Mutating a minibinder against a lamin tail domain-containing protein

The target was a lamin tail domain-containing protein from the archaeal order Halobacteriales, and the sequence used may be just one domain of it.

Target sequence: MTNDQERVHPTTLVLDEIHENPADRDAHHLNEEFVAFENDGPLPLAIGGWTVADESGAEYRFPKGTSLEAGERLVLRSGSGTDTDSTLYWSASEPVWANPGDTVVVRDAEGRVRIRESYNE

The starting design was a helical minibinder of 93 residues.

Starting sequence: MSAAALEFLADLDPEEDAAFREWVEDLAERIRRARESPDSSLSEEEIRTLIRAYSAYHRLFLREYGEEGDSDEFYRFFDRLADDIMDLMRRRR

Backbone model:
Amino acid sequence: MTNDQERVHPTTLVLDEIHENPADRDAHHLNEEFVAFENDGPLPLAIGGWTVADESGAEYRFPKGTSLEAGERLVLRSGSGTDTDSTLYWSASEPVWANPGDTVVVRDAEGRVRIRESYNE
Amino acid sequence: MSAAALEFLADLDPEEDAAFREWVEDLAERIRRARESPDSSLSEEEIRTLIRAYSAYHRLFLREYGEEGDSDEFYRFFDRLADDIMDLMRRRR
């Protein structure tokens, strides 16, 4: 059996929540738009250098040193702010996650796909 | 790995870190060989020991190398090691 799609490599990093920006909202409300990840496995994850992208190719790269202990949750907000242990900021200038639907692609530091999830109705 | 072993590794100078890297690579090779052999399986205690060792080395790596510009090799290495451990856990089920 031939697979035409890039393989999704298993990981314990899961996409826990997507909160897209409503169509009528503008760039002044970008921090209401976010994605949340959780590590639901028994091993800590070092995700420095991993990337999060949408279908259009807008890309965020996790800073080196980013990690999630087992059970830990991490929120990536689309707007600007000061990073904390649990919340990171994309600093995008416009909405990233399309309201009618989009696909979240997470790649590891070698570029292998670890998450590919769509969220349209 | 014990708390005393972790404290010892944390005090190593960079030249001593080469030995740490070799140890982690040897552990990864042992895990890979076990994964490739259908008749070779790890006991529950061995799996638990691997998880504990991985977590200790992961924390040490992040502390000592996580923000350095030449750390990419370690990130890729830990990704592969985690994959191998999770595969072994899935195989035992």

The site consisted mostly of target loops. It included a largely nonpolar stretch from Pro42 to Gly48, with Pro10 and Thr12 nearby, a segment containing Lys64, Gly65 and Ser67, and a charged patch of Asp108, Glu110, Arg112 and Arg114 around Trp50. The binder faced it with helix 3, helix 4 and the loop between them.

The structures and binding effects described here, however plausible, were all computed and not measured. Each variant was made from, and compared with, the best design up to that point, called the baseline. Mutations were always in the binder.

1. With serine in place of Leu62, the variant's predicted affinity was far lower than the baseline's. Leu62, in helix 3, had only grazed the target's Ala46, Gly65 and Ser67, yet without it no reliable binding pose emerged. A small polar side chain probably removed nonpolar bulk that supported this end of the helix.

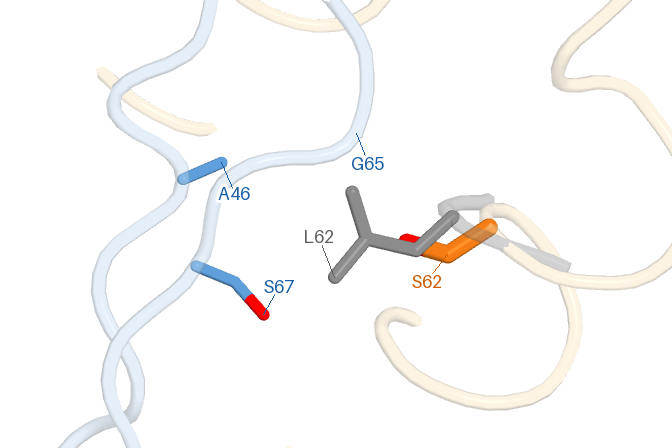
Serine in place of Leu62 beside the target's Ala46, Gly65 and Ser67, with the old side chain gray, the new one orange and target residues blue. Throughout, dashed lines are the polar contacts of just the one model drawn; only those that persist from model to model count as bonds in the text.

2. The sequence containing tryptophan in place of Gly69, histidine in place of Arg80 and valine in place of Arg90 was predicted to bind much more loosely. Gly69, in the connecting loop, had brushed the target's Lys64. In helix 4, Arg80 had formed a salt bridge with the target's Glu110 while lying near the like-charged Arg112, and Arg90 had skimmed its Pro10. The variant could not be placed dependably. Loop crowding or the loss of a charge pair could have contributed, but the mutations were not separated.

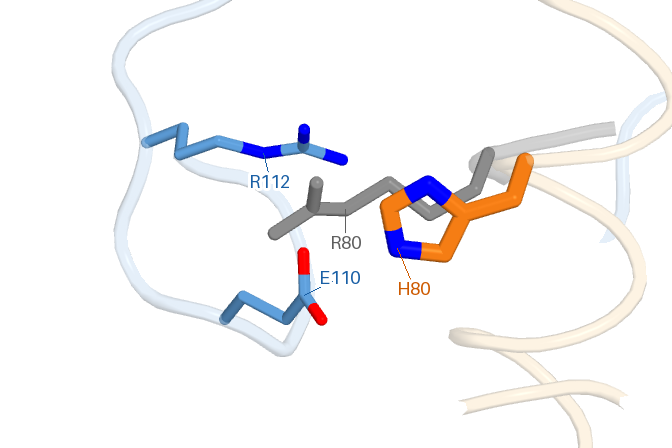
Histidine in place of Arg80, with the target's Glu110 and Arg112.

3. For this binder, valine in place of Ile85 greatly hindered predicted binding. Ile85, in helix 4, had rested against the target's Leu43, and the valine variant had no convincing pose. Valine is just one carbon smaller, which suggested that this hydrophobic contact, or the binder's own packing around it, needed a close fit.

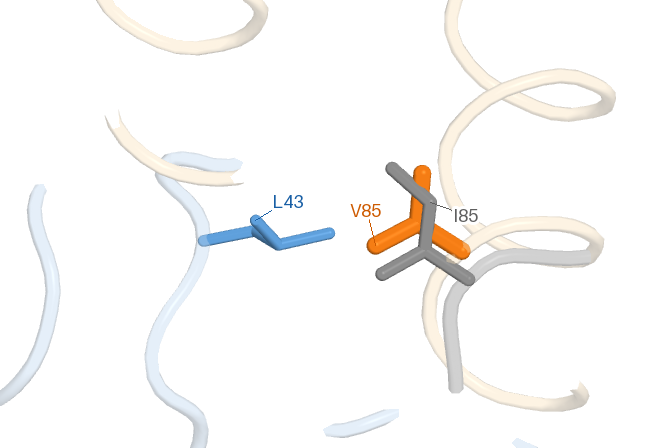
Valine in place of Ile85, with the target's Leu43.

4. Next came asparagine in place of Tyr75, and modelled binding was diminished by it. From helix 4, the tyrosine had lain across the target's Ala46, Gly48 and Lys64 and hydrogen-bonded to the Gly65 backbone. Asparagine held no lasting contact, and the binder also lost His58's contact with Leu45 and Asp72's salt bridge with Lys64. It could offer a polar group, but apparently lacked the reach and broad face of the ring.

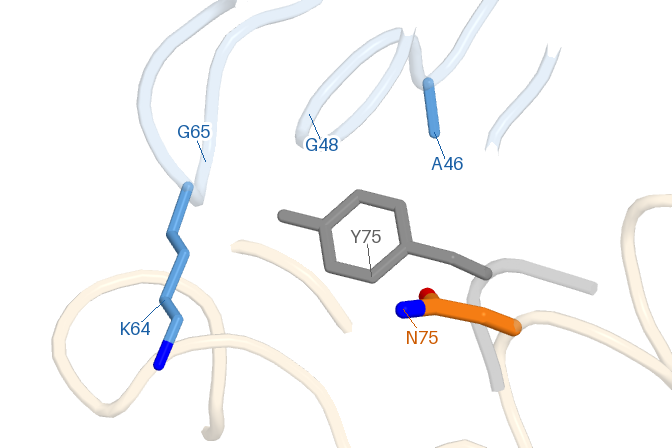
Asparagine in place of Tyr75, with the target's Ala46, Gly48, Lys64 and Gly65.

5. Carrying lysine in place of Ile51, glutamate in place of Asp72 and alanine in place of Met86, the design was expected to be a far weaker binder than the baseline. Ile51 in helix 3 and Met86 in helix 4 had both covered the target's Pro42 and Leu43, with Met86 also reaching Thr12, while Asp72 had paired with its Lys64. No trustworthy pose remained. Adding charge and removing bulk at a hydrophobic patch seemed likelier causes than lengthening an acid, though none was tested alone.

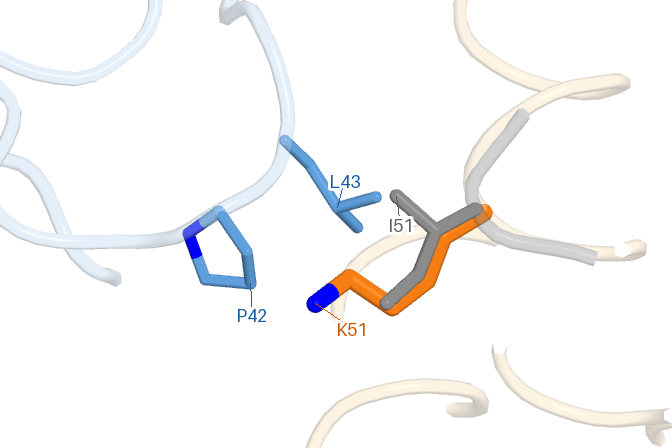
Lysine in place of Ile51, with the variant laid onto the earlier design's pose beside the target's Pro42 and Leu43.

6. With glutamate in place of Arg52, isoleucine in place of Ala53 and valine in place of Met86, computed affinity was lower than the baseline's. Arg52 and Ala53, in helix 3, had made no persistent target contact, and the variant's pose was uncertain. Valine may have been too short to reach the target's Thr12, Pro42 and Leu43 as methionine had, but the other mutations could also have disturbed the binder itself.

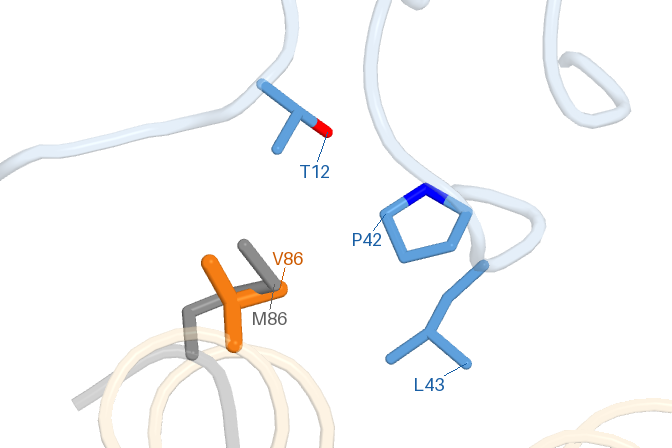
Valine in place of Met86, with the target's Thr12, Pro42 and Leu43.

7. The sequence containing histidine in place of Phe61 bound far more loosely in the prediction. Phe61, in helix 3, had no stable contact with the target, so the disappearance of a reliable pose was not explained by the interface. Possibly its nonpolar ring helped hold the binder's helices together.

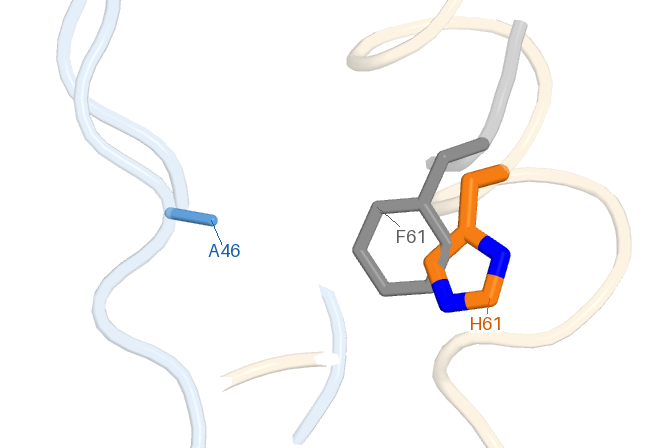
Histidine in place of Phe61, with the target's Ala46.

8. Alanine in place of Gly66 helped predicted binding. The loop glycine had made a backbone-to-backbone hydrogen bond with the target's Gly65, whereas alanine only brushed Lys64 and Gly65. However, the binder's Leu62 now settled against the target's Ser67. Alanine restricts the backbone more than glycine does, and may have steadied the loop enough to outweigh the lost bond. This variant became the baseline.

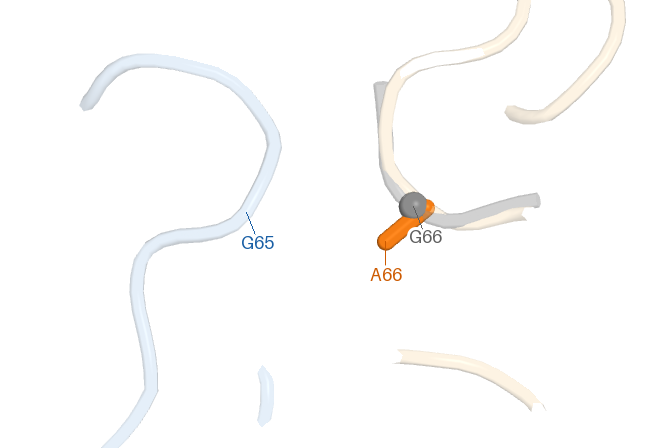
Alanine in place of Gly66, with the target's Gly65.

9. Tyrosine in place of Phe61 was examined next, and computed binding was sharply diminished by it. In the new baseline Phe61 lightly touched the target's Ala46, and adding a hydroxyl left no credible pose. Taken with the histidine result, this suggested a snug, nonpolar environment that accommodated polar atoms poorly.

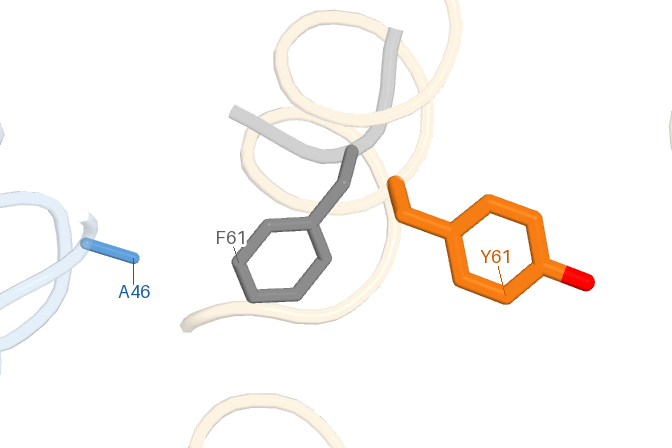
Tyrosine in place of Phe61, with the target's Ala46.

10. Carrying phenylalanine in place of Gly69, the design was predicted to be a much weaker binder. Glycine had grazed the target's Lys64, but the ring found no lasting contact. The binder also lost His58's contact with Leu45, Leu62's with Ser67 and Glu68's backbone hydrogen bond to Lys64. A large aromatic group presumably rearranged the loop and unseated its neighbours.

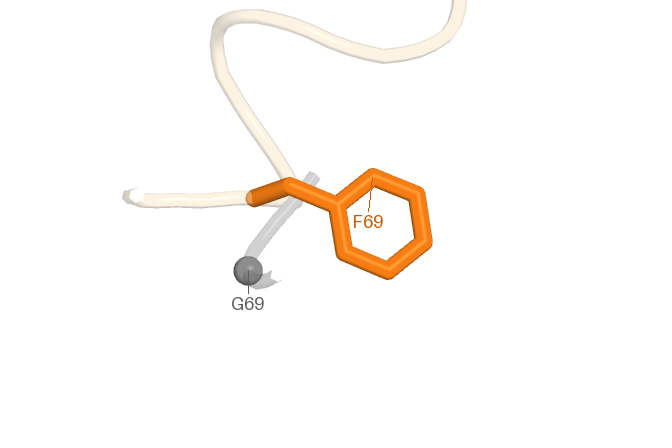
Phenylalanine in place of Gly69, with the old binder laid onto the new pose and no target residue near enough to draw.

11. With isoleucine in place of Phe61, leucine in place of Ala66 and glutamate in place of Asp79, predicted affinity fell far below the baseline's. Ile61 lost the light touch on the target's Ala46, and Leu66 skimmed only Lys64. In helix 4, Glu79 behaved like aspartate, lying against and hydrogen-bonding to the target's Trp50, near the like-charged Asp108. Leu62 left Ser67, and both Glu68 and Ser71 lost their hydrogen bonds to Lys64. Losses clustered around the loop pointed toward positions 61 and 66, without isolating either.

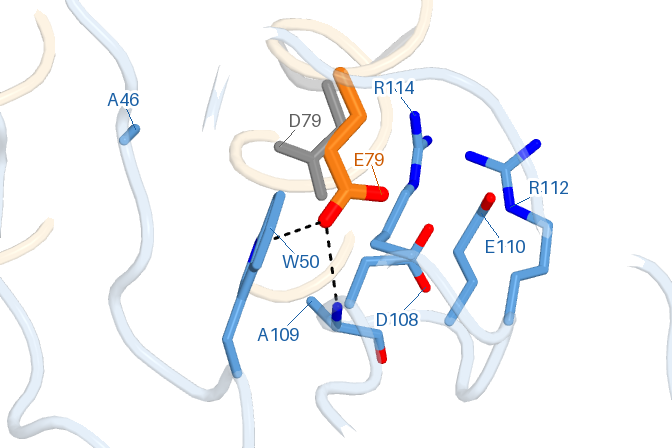
Glutamate in place of Asp79, with the target's Trp50, Asp108 and surrounding residues.

12. The sequence containing leucine in place of Ala19 was computed to bind more tightly. Neither residue at this helix 2 position made a sustained target contact, so the interface offered no direct explanation. Better packing within the binder was one possibility. Leu19 joined Ala66 in the baseline.

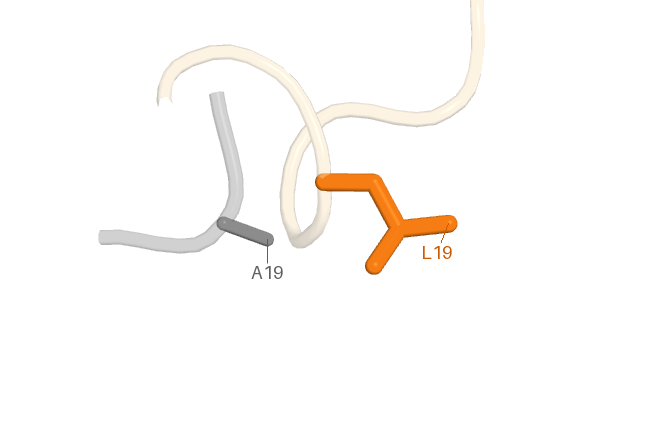
Leucine in place of Ala19, with no target residue near enough to draw.

13. Together, threonine in place of Asp79, histidine in place of Arg80 and alanine in place of Ile85 hindered modelled binding. Thr79 only grazed the target's Trp50 and its neighbours. His80 touched and hydrogen-bonded to Glu110, replacing the salt bridge, and Ala85 scarcely reached Leu43. The binder's Phe61 and Met89 gained contacts with Ala46 and Leu43 respectively, but Tyr54 lost a hydrogen bond that the baseline made to the Pro44 backbone. Shrinking position 85 was a plausible cause, given the earlier valine, although this combination did less damage.

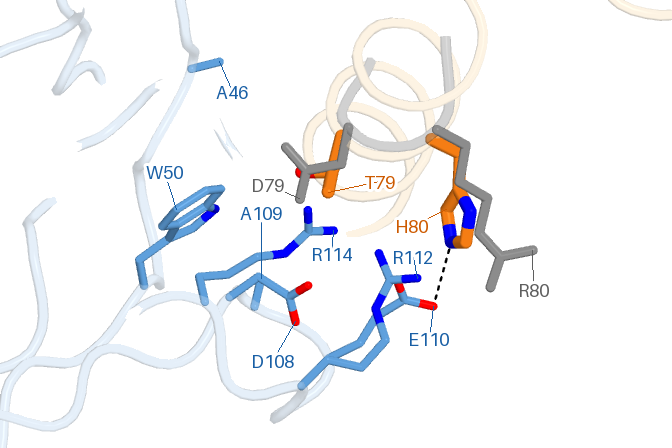
Threonine in place of Asp79 and histidine in place of Arg80, with the target's Trp50, Asp108, Glu110 and nearby residues.

14. Valine in place of Ser55 came next, and predicted binding was greatly diminished by it. The helix 3 serine had sat against the target's Pro44, and the variant could not be docked with confidence. Although valine suits a proline ring chemically, its branched side chain probably needed more room than was available.

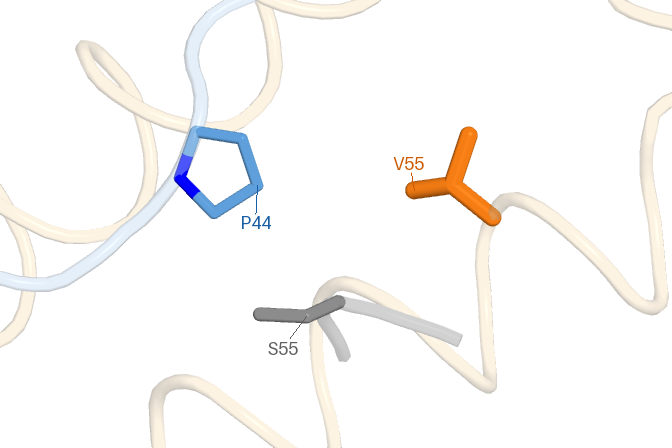
Valine in place of Ser55, with the variant laid onto the earlier design's pose beside the target's Pro44.

15. Carrying proline in place of Gly69, the design was expected to bind about as well as the baseline. Where glycine had brushed the target's Lys64, proline made a backbone hydrogen bond to it, with no evident net gain. The loop thus seemed not to need glycine's flexibility here, making bulk the likelier problem with phenylalanine. Gly69 stayed.

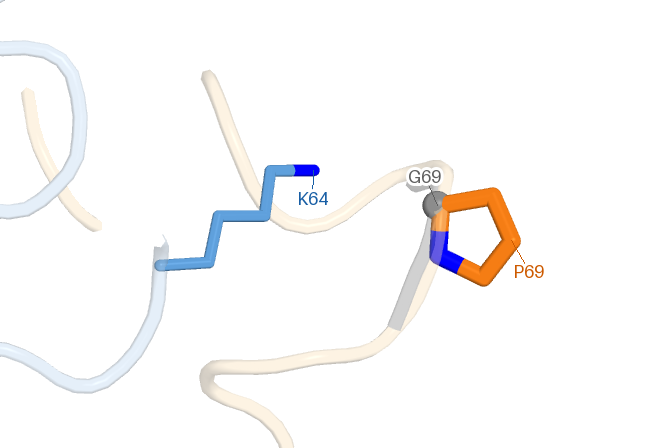
Proline in place of Gly69, with the target's Lys64.

16. With valine in place of Leu62, computed affinity was essentially the same as the baseline's. Valine kept the contact with the target's Ser67, and the binder's Phe61 came to rest against Ala46. Set beside the serine result on the starting design, this suggested that nonpolar character mattered more than exact length. Leu62 was retained.

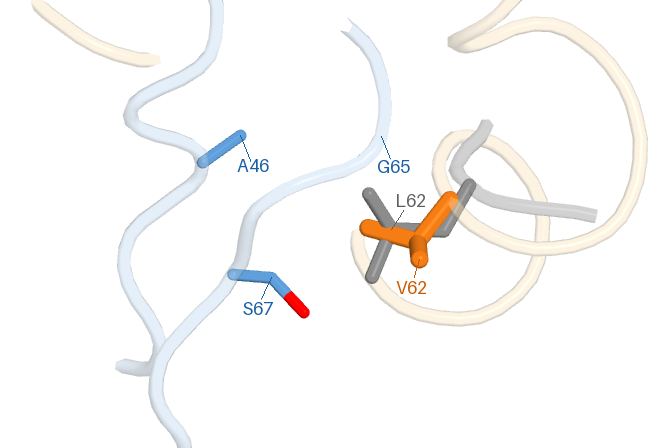
Valine in place of Leu62, with the target's Ala46, Gly65 and Ser67.

17. The sequence containing asparagine in place of Asp11, glutamate in place of Gly69 and threonine in place of Asp79 bound with roughly unchanged tightness in the prediction. Loop position 11 stayed out of steady contact, and Glu69 only skimmed the target's Lys64, forming no salt bridge. Thr79 gave up the contact with the target's Trp50 and leaned on Asp108, without aspartate's like charge. Those effects may have cancelled, and threonine seemed a less likely culprit in variant 13. None of these mutations was kept.

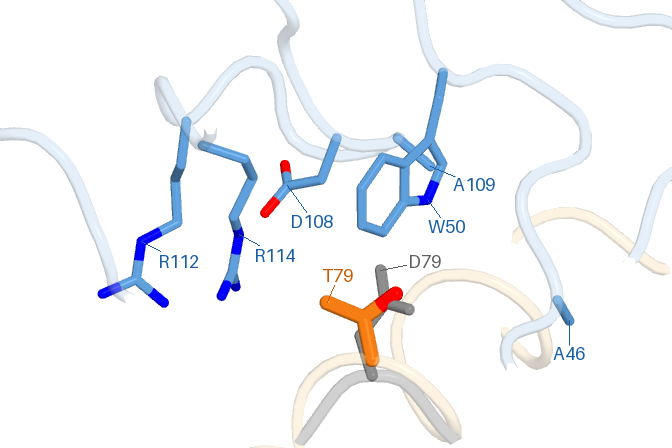
Threonine in place of Asp79, with the target's Trp50, Asp108 and neighbouring residues.

18. In combination, isoleucine in place of Leu6, isoleucine in place of Leu60 and histidine in place of Glu64 helped predicted binding. Position 6 lay in helix 1 and the others in helix 3, and none held a target contact before or after. The binder's Phe61 did gain a firmer contact with the target's Ala46, but that had also happened in variants that did not improve. The benefit was presumably indirect and could not be assigned to any one mutation. All three entered the baseline.

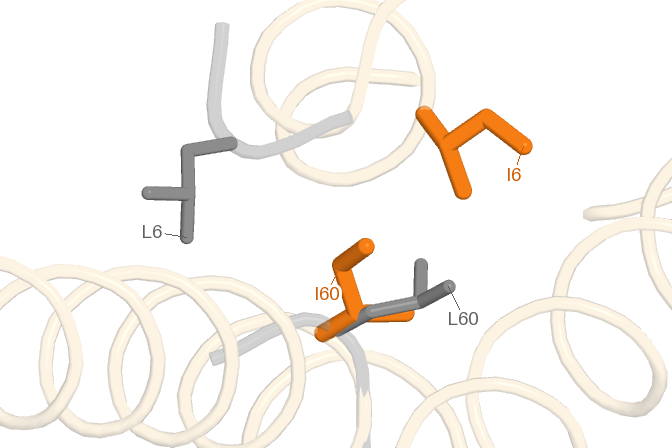
Isoleucine in place of both Leu6 and Leu60, with the old binder laid onto the new pose and no target residue near enough to draw.

19. Valine in place of His58 was examined, and modelled binding was diminished by it. From helix 3, histidine had stretched along the target's Pro44, Leu45 and Ala46 and hydrogen-bonded to the Ala46 backbone. Valine kept none of this, and the binder also lost Phe61's contact with Ala46 and Glu68's backbone hydrogen bond to Lys64. The exposed target backbone apparently suited a side chain that could both cover it and bond to it.

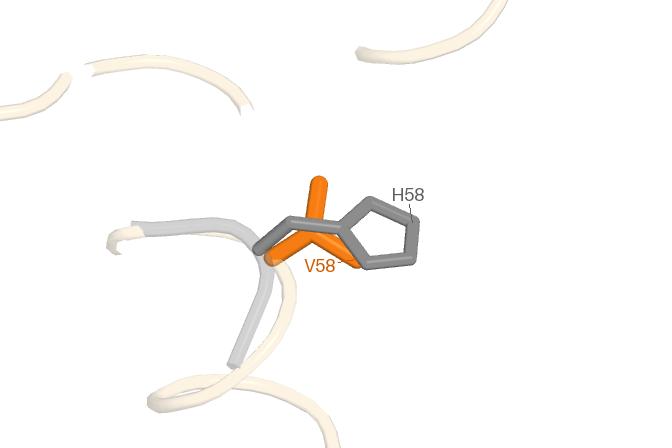
Valine in place of His58, with the old binder laid onto the new pose and no target residue near enough to draw.

The best design overall was variant 18, which carried Ile6, Leu19, Ile60, His64 and Ala66. It was predicted to bind far better than the starting design, and its interface was modelled with confidence.

Final sequence: MSAAAIEFLADLDPEEDALFREWVEDLAERIRRARESPDSSLSEEEIRTLIRAYSAYHRIFLRHYAEEGDSDEFYRFFDRLADDIMDLMRRRR

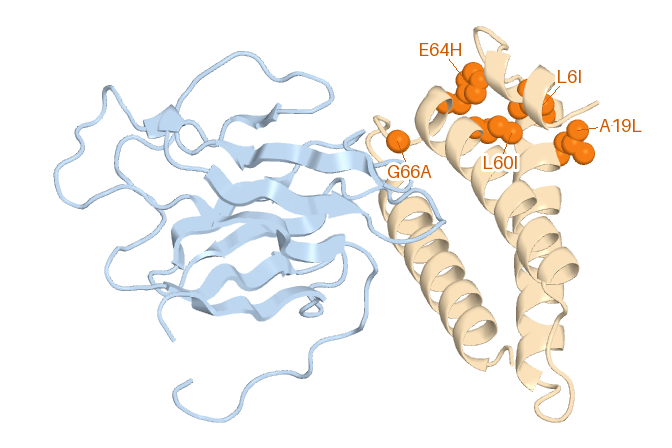
The whole final complex, with the target pale blue, the binder pale orange and side chains that differ from the start shown as orange spheres.

So what did this target want from a binder? Around its Pro42, Leu43 and Pro44, the predictions favored a closely fitted, largely hydrophobic surface, supplied by the binder's Ile51, Tyr54, Ile85, Met86 and Met89, with a small serine at 55. Shortening Ile85 or putting valine at 55 was costly, while the evidence for Ile51 and Met86 came only from combined mutations. Along the target's Pro44 to Gly48 and at Gly65, they favored rings that could also hydrogen-bond to backbone, namely His58 and Tyr75. Beside these, phenylalanine was preferred at 61, and either leucine or valine served at 62.

The polar contacts were less well tested. The best model held the target's Lys64 with the binder's Glu68 backbone, Ser71 and Asp72. Binder Arg76 and Arg80 met Glu110, Asp83 paired with Arg112 and Arg114, and Asp79 lay against Trp50, although threonine there was tolerated in one combination.

In the connecting loop, the predictions favored alanine at 66 and argued against large aromatics at 69, just as they argued against polar groups at 61 and 62. Every predicted gain came from the loop or from positions without direct contact, so the favored approach was to preserve the main contact residues and adjust the structure supporting them.